Side-chain changes in a minibinder against a C-type lectin domain-containing protein

The target is a C-type lectin domain-containing protein from Sar.

Target sequence: MSLSASSVIVSGGGVRSVNQAYTAKEASEIPEGFAKVCRGQGWDTKSTWEKLNKGKSWYGAENGAYIYLNEMDGKWWIDAPSGEGVYIAKGDGSPSPVLSGWTPLDPSYAPVPTLTDTCS

Starting binder sequence: MSEEEREERRRRARELAEEALELVRLLKKEGASREAFVKFYRAYADGEEEEAEEVEGLSEEAKEMIKSIMDKYGEYGQLMRLFLFIIANHL

Every structure and binding outcome described here comes from computation rather than experiment.

The A88S form of the binder is predicted to grip the target less tightly than the starting design, which remains the reference. Ala88, in binder helix 5, rests against the target's Lys51 and Leu52 and hydrogen-bonds to Lys51 through its backbone. Serine keeps that bond and the Leu52 contact but no longer packs on Lys51, while the binder's Phe85 trades the target's Thr48 for Val37. A hydroxyl probably suits this small, largely nonpolar site less well than a plain methyl group.

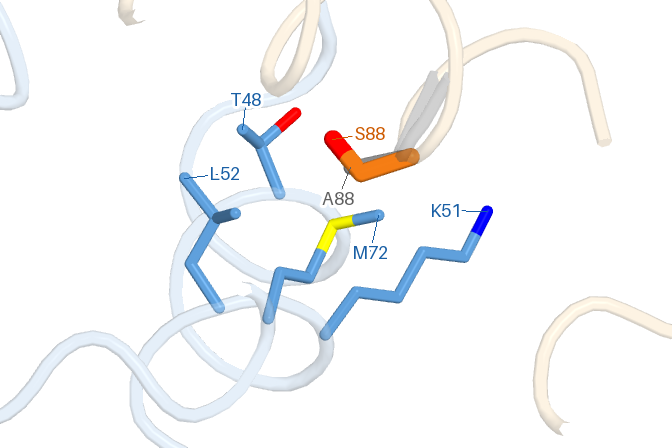
A88S near the target's Thr48, Lys51, Leu52 and Met72, with the old side chain gray, the new one orange and target residues blue. Here and below, any dashes link polar atoms that lie close in one sampled model; the description keeps to bonds found in a majority of the models.

Carrying Y41V, R42H, D46E and N89L, the binder is expected to attach far less firmly, and the changes are dropped. In the reference, helix 2 lays Tyr41 and Arg42 against the target's Asp73. Arg42 also forms a salt bridge and a hydrogen bond with the target's Glu71, and Asp46 pairs with the target's Lys90. In helix 5, Asn89 packs on the target's Trp43 and hydrogen-bonds to Thr48. The mutant has no reliable modelled placement. Histidine is shorter than arginine and mostly uncharged, and leucine lacks asparagine's polar group, but no single change can be blamed.

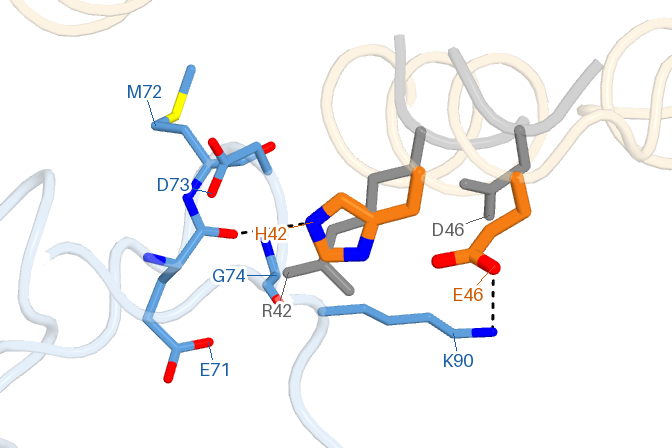
R42H and D46E with the target's Glu71, Met72, Asp73 and Lys90.

The interface of the E35F, F37D and R42H mutant is predicted to be far weaker than that of the reference, which stands. Of these helix 2 residues, Glu35 has no lasting contact, Phe37 packs on the target's Met72, and Arg42 holds the target's Glu71. The binding position again becomes uncertain. Replacing an aromatic ring with a charge beside methionine could be costly, as could losing the arginine.

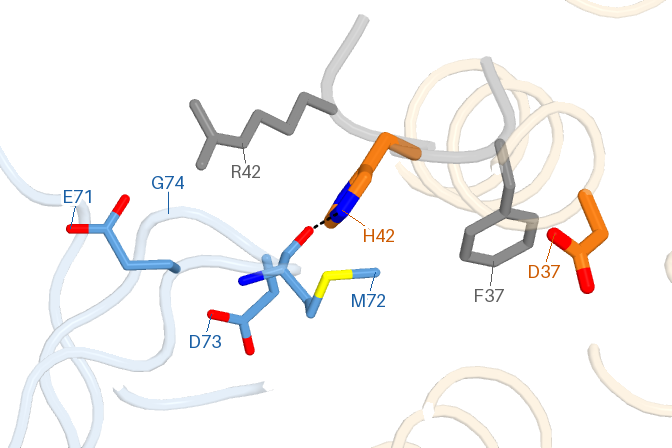
R42H and F37D with the target's Glu71, Met72 and Asp73.

With F37W, Y41L and R42E in place, the binder is predicted to bind far more loosely, so this set is also discarded. The three original residues cover the target's loop from Glu71 to Asp73, and the mutant cannot be placed there with confidence. Glutamate at position 42 would face two acidic residues and probably be repelled, although the larger ring at 37 and the lost ring at 41 may also contribute.

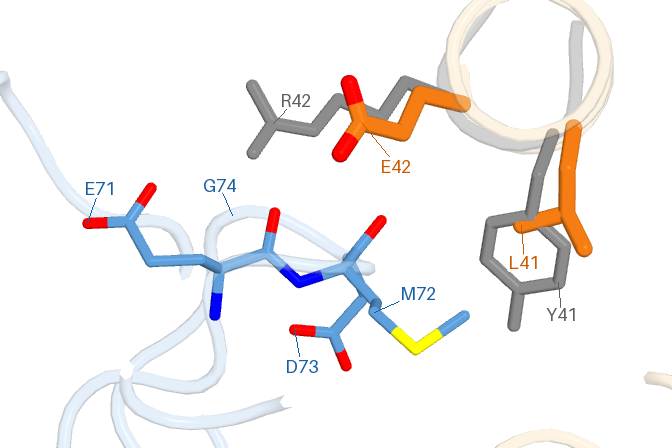
R42E and Y41L, laid onto the reference pose, with the target's Glu71, Met72 and Asp73.

The R9L form is predicted to grip the target about as tightly as the reference, and Arg9 stays. This helix 1 arginine makes a salt bridge with the target's Asp106, whereas leucine makes no persistent contact. The bridge apparently adds little, as is common for charge pairs exposed to water.

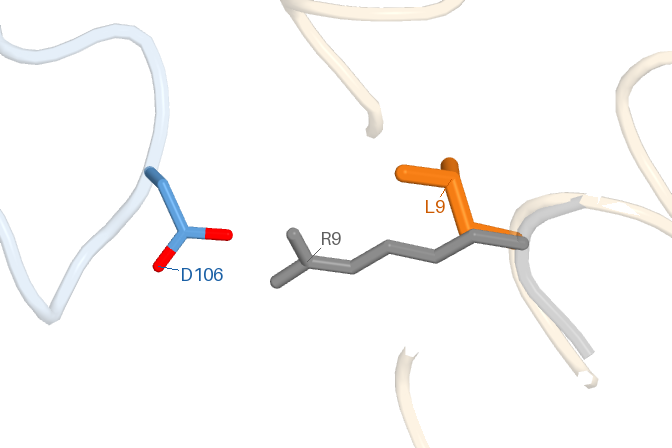
R9L with the target's Asp106.

Carrying R34M, R42S, R81I and L84F, the binder is expected to attach far less firmly, and the reference is unchanged. Arg34, in helix 2, lies on the target's Lys51 and Met72, and Leu84, in helix 5, on Met72 and Asp73. Arg81, also in helix 5, packs on the target's Trp77, pairs with Asp79 and hydrogen-bonds to the backbone of Gly83. No dependable complex emerges for the mutant. Removing both Arg42 and Arg81 leaves two target acids without their partners, a plausible cause. All four heavy losses so far replace Arg42, though always alongside other residues.

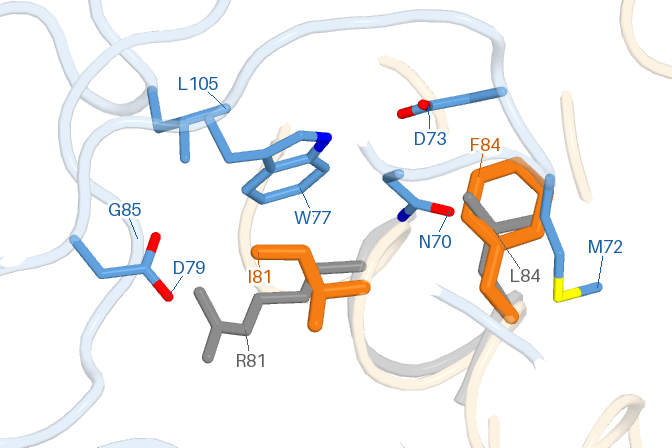
R81I and L84F, laid onto the reference pose, with the target's Met72, Asp73, Trp77 and Asp79.

For F85S, the modelled interface is about as strong as that of the reference, which keeps its phenylalanine. From helix 5, Phe85 reaches into a patch formed by the target's Phe34, Trp43, Thr48 and Leu52. Serine retains only Trp43. Meanwhile the binder's Arg81 gains a hydrogen bond to the target's Tyr68, and Ala88 gains contact with the target's Met72. These gains may offset the loss, but the contacts do not fully explain why so large a ring is dispensable.

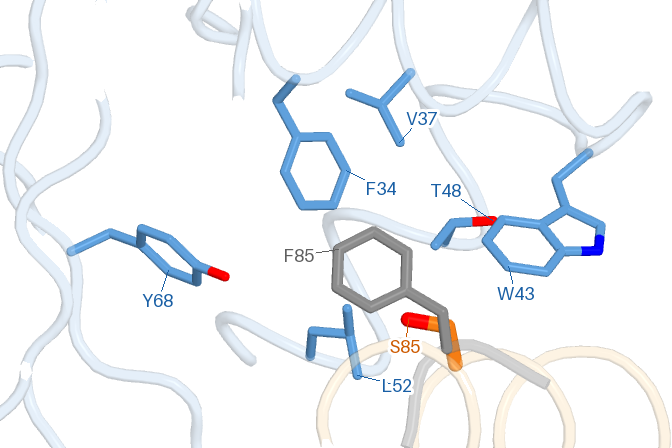
F85S with the target's Phe34, Trp43, Thr48 and Leu52.

Once Y41R is introduced, the binder is predicted to bind more loosely, and the change is not kept. Tyr41 packs on the target's Asp73, while arginine only grazes Asp73 and Met72. Despite the opposite charges, no salt bridge forms. The position seems to benefit more from a flat ring than from a flexible, charged chain.

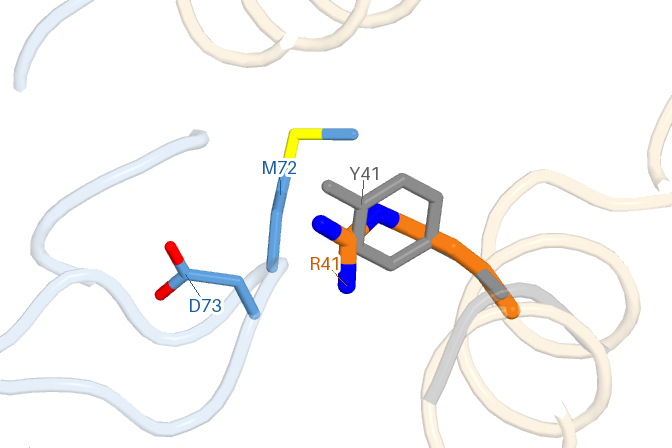
Y41R with the target's Met72 and Asp73.

The R34I form is predicted to grip the target more tightly and becomes the reference. Arg34 packs on the target's Met72 and Lys51, bringing its positive charge close to that of the lysine. Isoleucine keeps the Met72 contact and carries no charge. The gain probably combines relief of that repulsion with a nonpolar surface well suited to methionine.

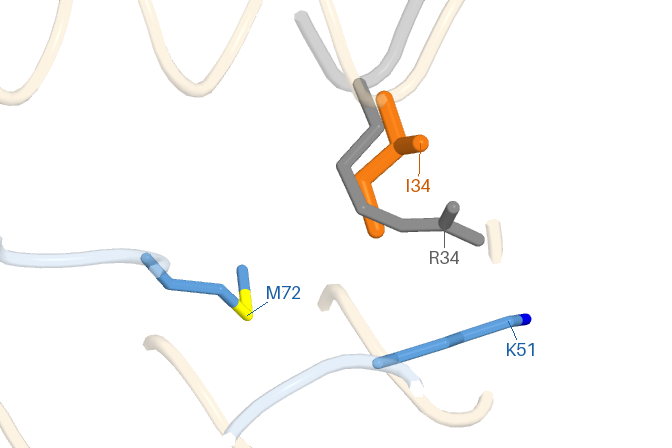
R34I with the target's Lys51 and Met72.

Carrying H90Y, the binder is expected to attach more firmly, and this mutant is the new reference. His90, at the end of helix 5, scarcely reaches the target's Trp43. Tyrosine both packs on Trp43 and hydrogen-bonds to it, so the longer aromatic side chain appears to turn a marginal contact into a useful one.

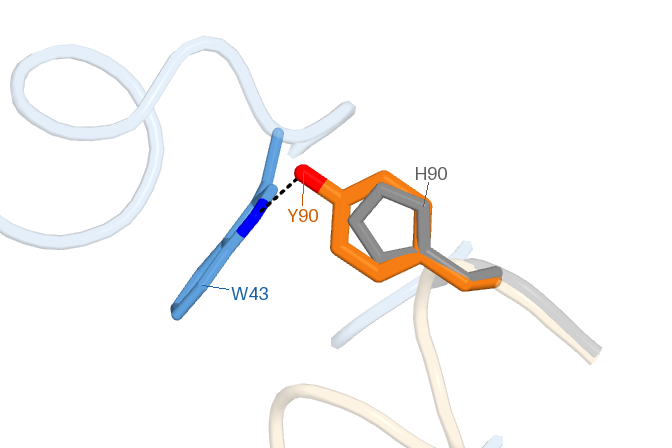
H90Y with the target's Trp43.

The interface of the L91I mutant is predicted to be weaker than that of the reference, so leucine stays. Leu91, the binder's terminal residue, has no stable contact with the target, and isoleucine only brushes the target's Lys51. These contacts do not account for the loss.

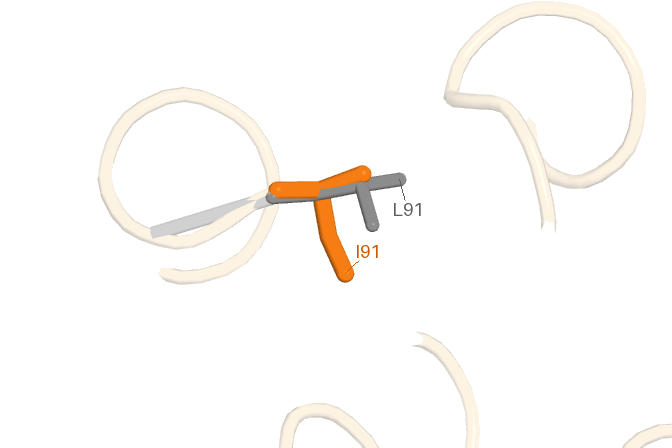
L91I, with no target residue close enough to draw.

With R14A, E35D, A45D and F83L in place, the binder is predicted to bind more tightly, and all four changes pass into the reference. Positions 14, in helix 1, and 83, in helix 5, have no regular target contact before or after. Position 35 stays at the fringe of the target's Lys54. The one new interaction is in helix 2, where Asp45 forms a salt bridge with the target's Lys75 that alanine could not make. It is the most evident explanation, although no mutant tests it alone.

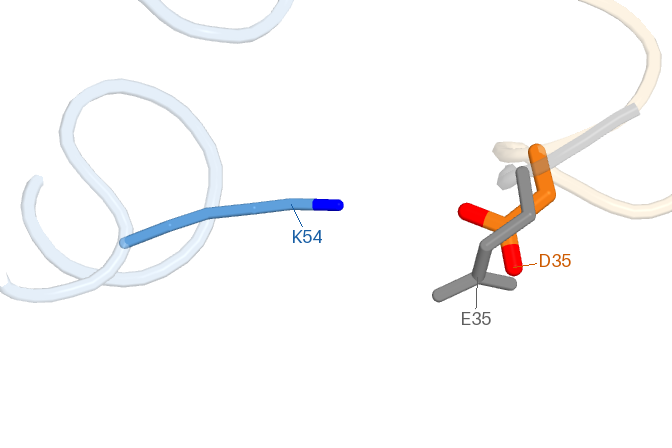
E35D with the target's Lys54.

The E19D form is predicted to grip the target about as tightly as the reference and is not carried forward. Neither side chain at this helix 1 position engages the target, and the charge is conserved, which fits the neutral result.

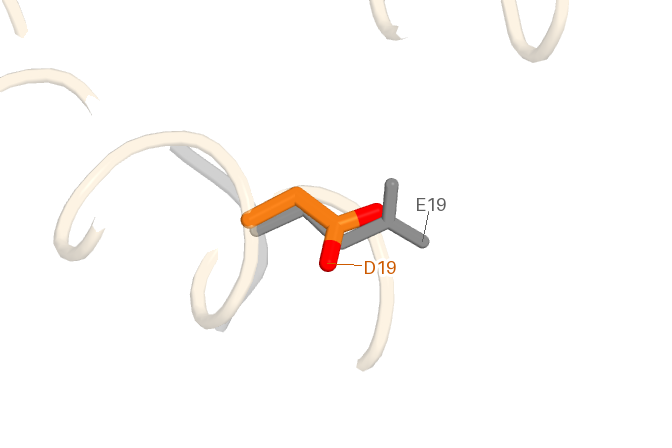
E19D, with no target residue close enough to draw.

Carrying I34Q, the binder is expected to attach less firmly, and Ile34 is retained. Glutamine gives up the packing on the target's Met72 and only skims Lys51, while the binder's Arg81 loses contact with the target's Gly85. Since glutamine is also uncharged, the advantage of isoleucine probably involves nonpolar packing as well as the absence of a positive charge.

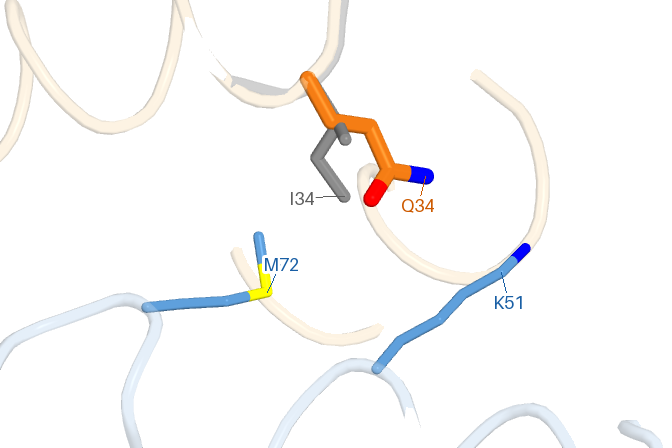
I34Q with the target's Lys51 and Met72.

For A88F, the modelled interface is far weaker than that of the reference, and alanine stays. The ring touches the target's Ser47, Thr48, Lys51 and Met72, and the binder's Leu82 gains contact with the target's Trp43. However, the backbone hydrogen bond to Lys51 disappears, and helix 2 loses three interactions with the target: Ile34 with Met72, Tyr41 with Asp73, and the Arg42 salt bridge with Glu71. The bulky ring appears to wedge the partners apart, winning local contacts at the expense of the neighboring helix.

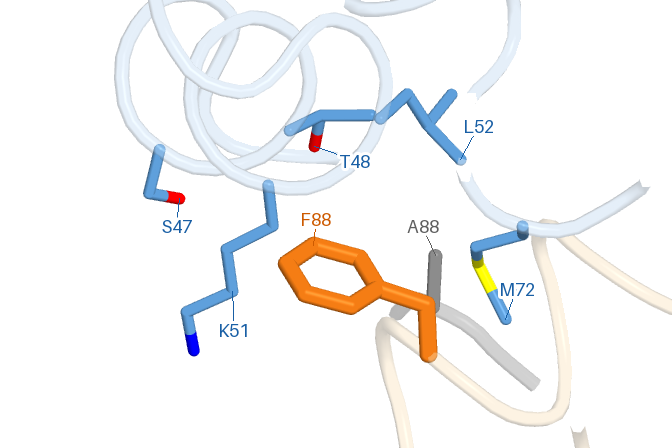
A88F with the target's Ser47, Thr48, Lys51 and Met72.

Once Y41F, Y76F and G77P are introduced, the binder is predicted to bind more tightly, and this mutant becomes the reference. Phe41 packs on the target's Asp73 as tyrosine did, suggesting that the hydroxyl is unnecessary. Loop position 76 stays out of contact. Gly77, at the start of helix 5, hardly meets the target's Leu105, whereas proline packs on the target's Ile88 and may also stiffen the helix's first turn.

Other binder contacts shift as well. Ile34 moves from the target's Met72 to Lys51, Arg42 picks up Met72, and Gln78 loses both its hydrogen bond to the target's Gly85 and its packing on Leu105. The proline contact is a plausible source of the gain, but the three changes are not separated.

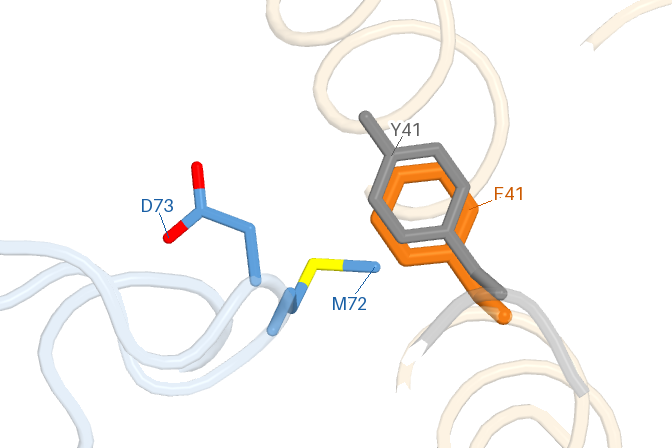
Y41F with the target's Met72 and Asp73.

The E48R, Q78S and I87V form is predicted to grip the target about as tightly as the reference, which is kept. Loop position 48 makes no consistent contact with either charge. Gln78 is by now only marginally in touch with the target's Trp77 and Leu105, and serine stays marginal at Leu105. In helix 5, valine loses most of Ile87's packing on the target's Met72, while the binder's Ile34 returns from Lys51 to Met72, perhaps compensating.

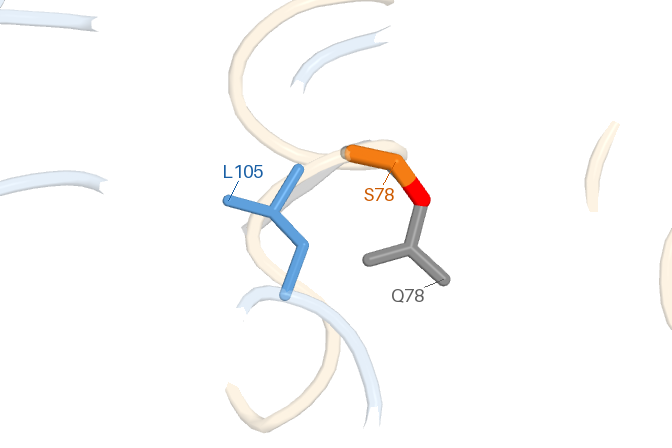
Q78S with the target's Leu105.

The best design overall carries R14A, R34I, E35D, Y41F, A45D, Y76F, G77P, F83L and H90Y. Its interface is modelled with confidence, and it is predicted to bind far better than the starting design.

Final binder sequence: MSEEEREERRRRAAELAEEALELVRLLKKEGASIDAFVKFFRAYDDGEEEEAEEVEGLSEEAKEMIKSIMDKYGEFPQLMRLLLFIIANYL

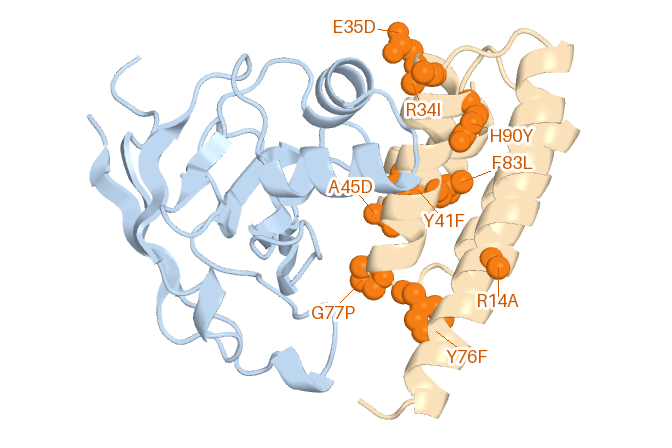
The final complex, with the target pale blue, the binder pale orange and side chains that differ from the start as orange spheres.

The predictions favor a binder that clasps the target's Glu71 to Asp73 loop between helices 2 and 5 and extends along Trp43 and Lys51. Nonpolar binder residues at 38, 84 and 87 surround Met72. Position 34 does best with isoleucine, 41 with an aromatic ring, 88 with a small nonpolar side chain, and 90 with a tyrosine that reaches Trp43. Leu82, Phe85 and Asn89 also cover that tryptophan, and Pro77 adds a contact with the target's Ile88.

Around this packing, the favored design matches the target's charges, with Arg42 against Glu71, Arg81 against Asp79, Asp45 against Lys75 and Asp46 against Lys90, although none of these pairs is tested alone. The binder's Arg9 and Phe85 can each be replaced at little predicted cost. The predictions argue against arginine or glutamine at 34, arginine at 41, a hydroxyl or a bulky ring at 88, isoleucine at 91, and combined changes that remove Arg42.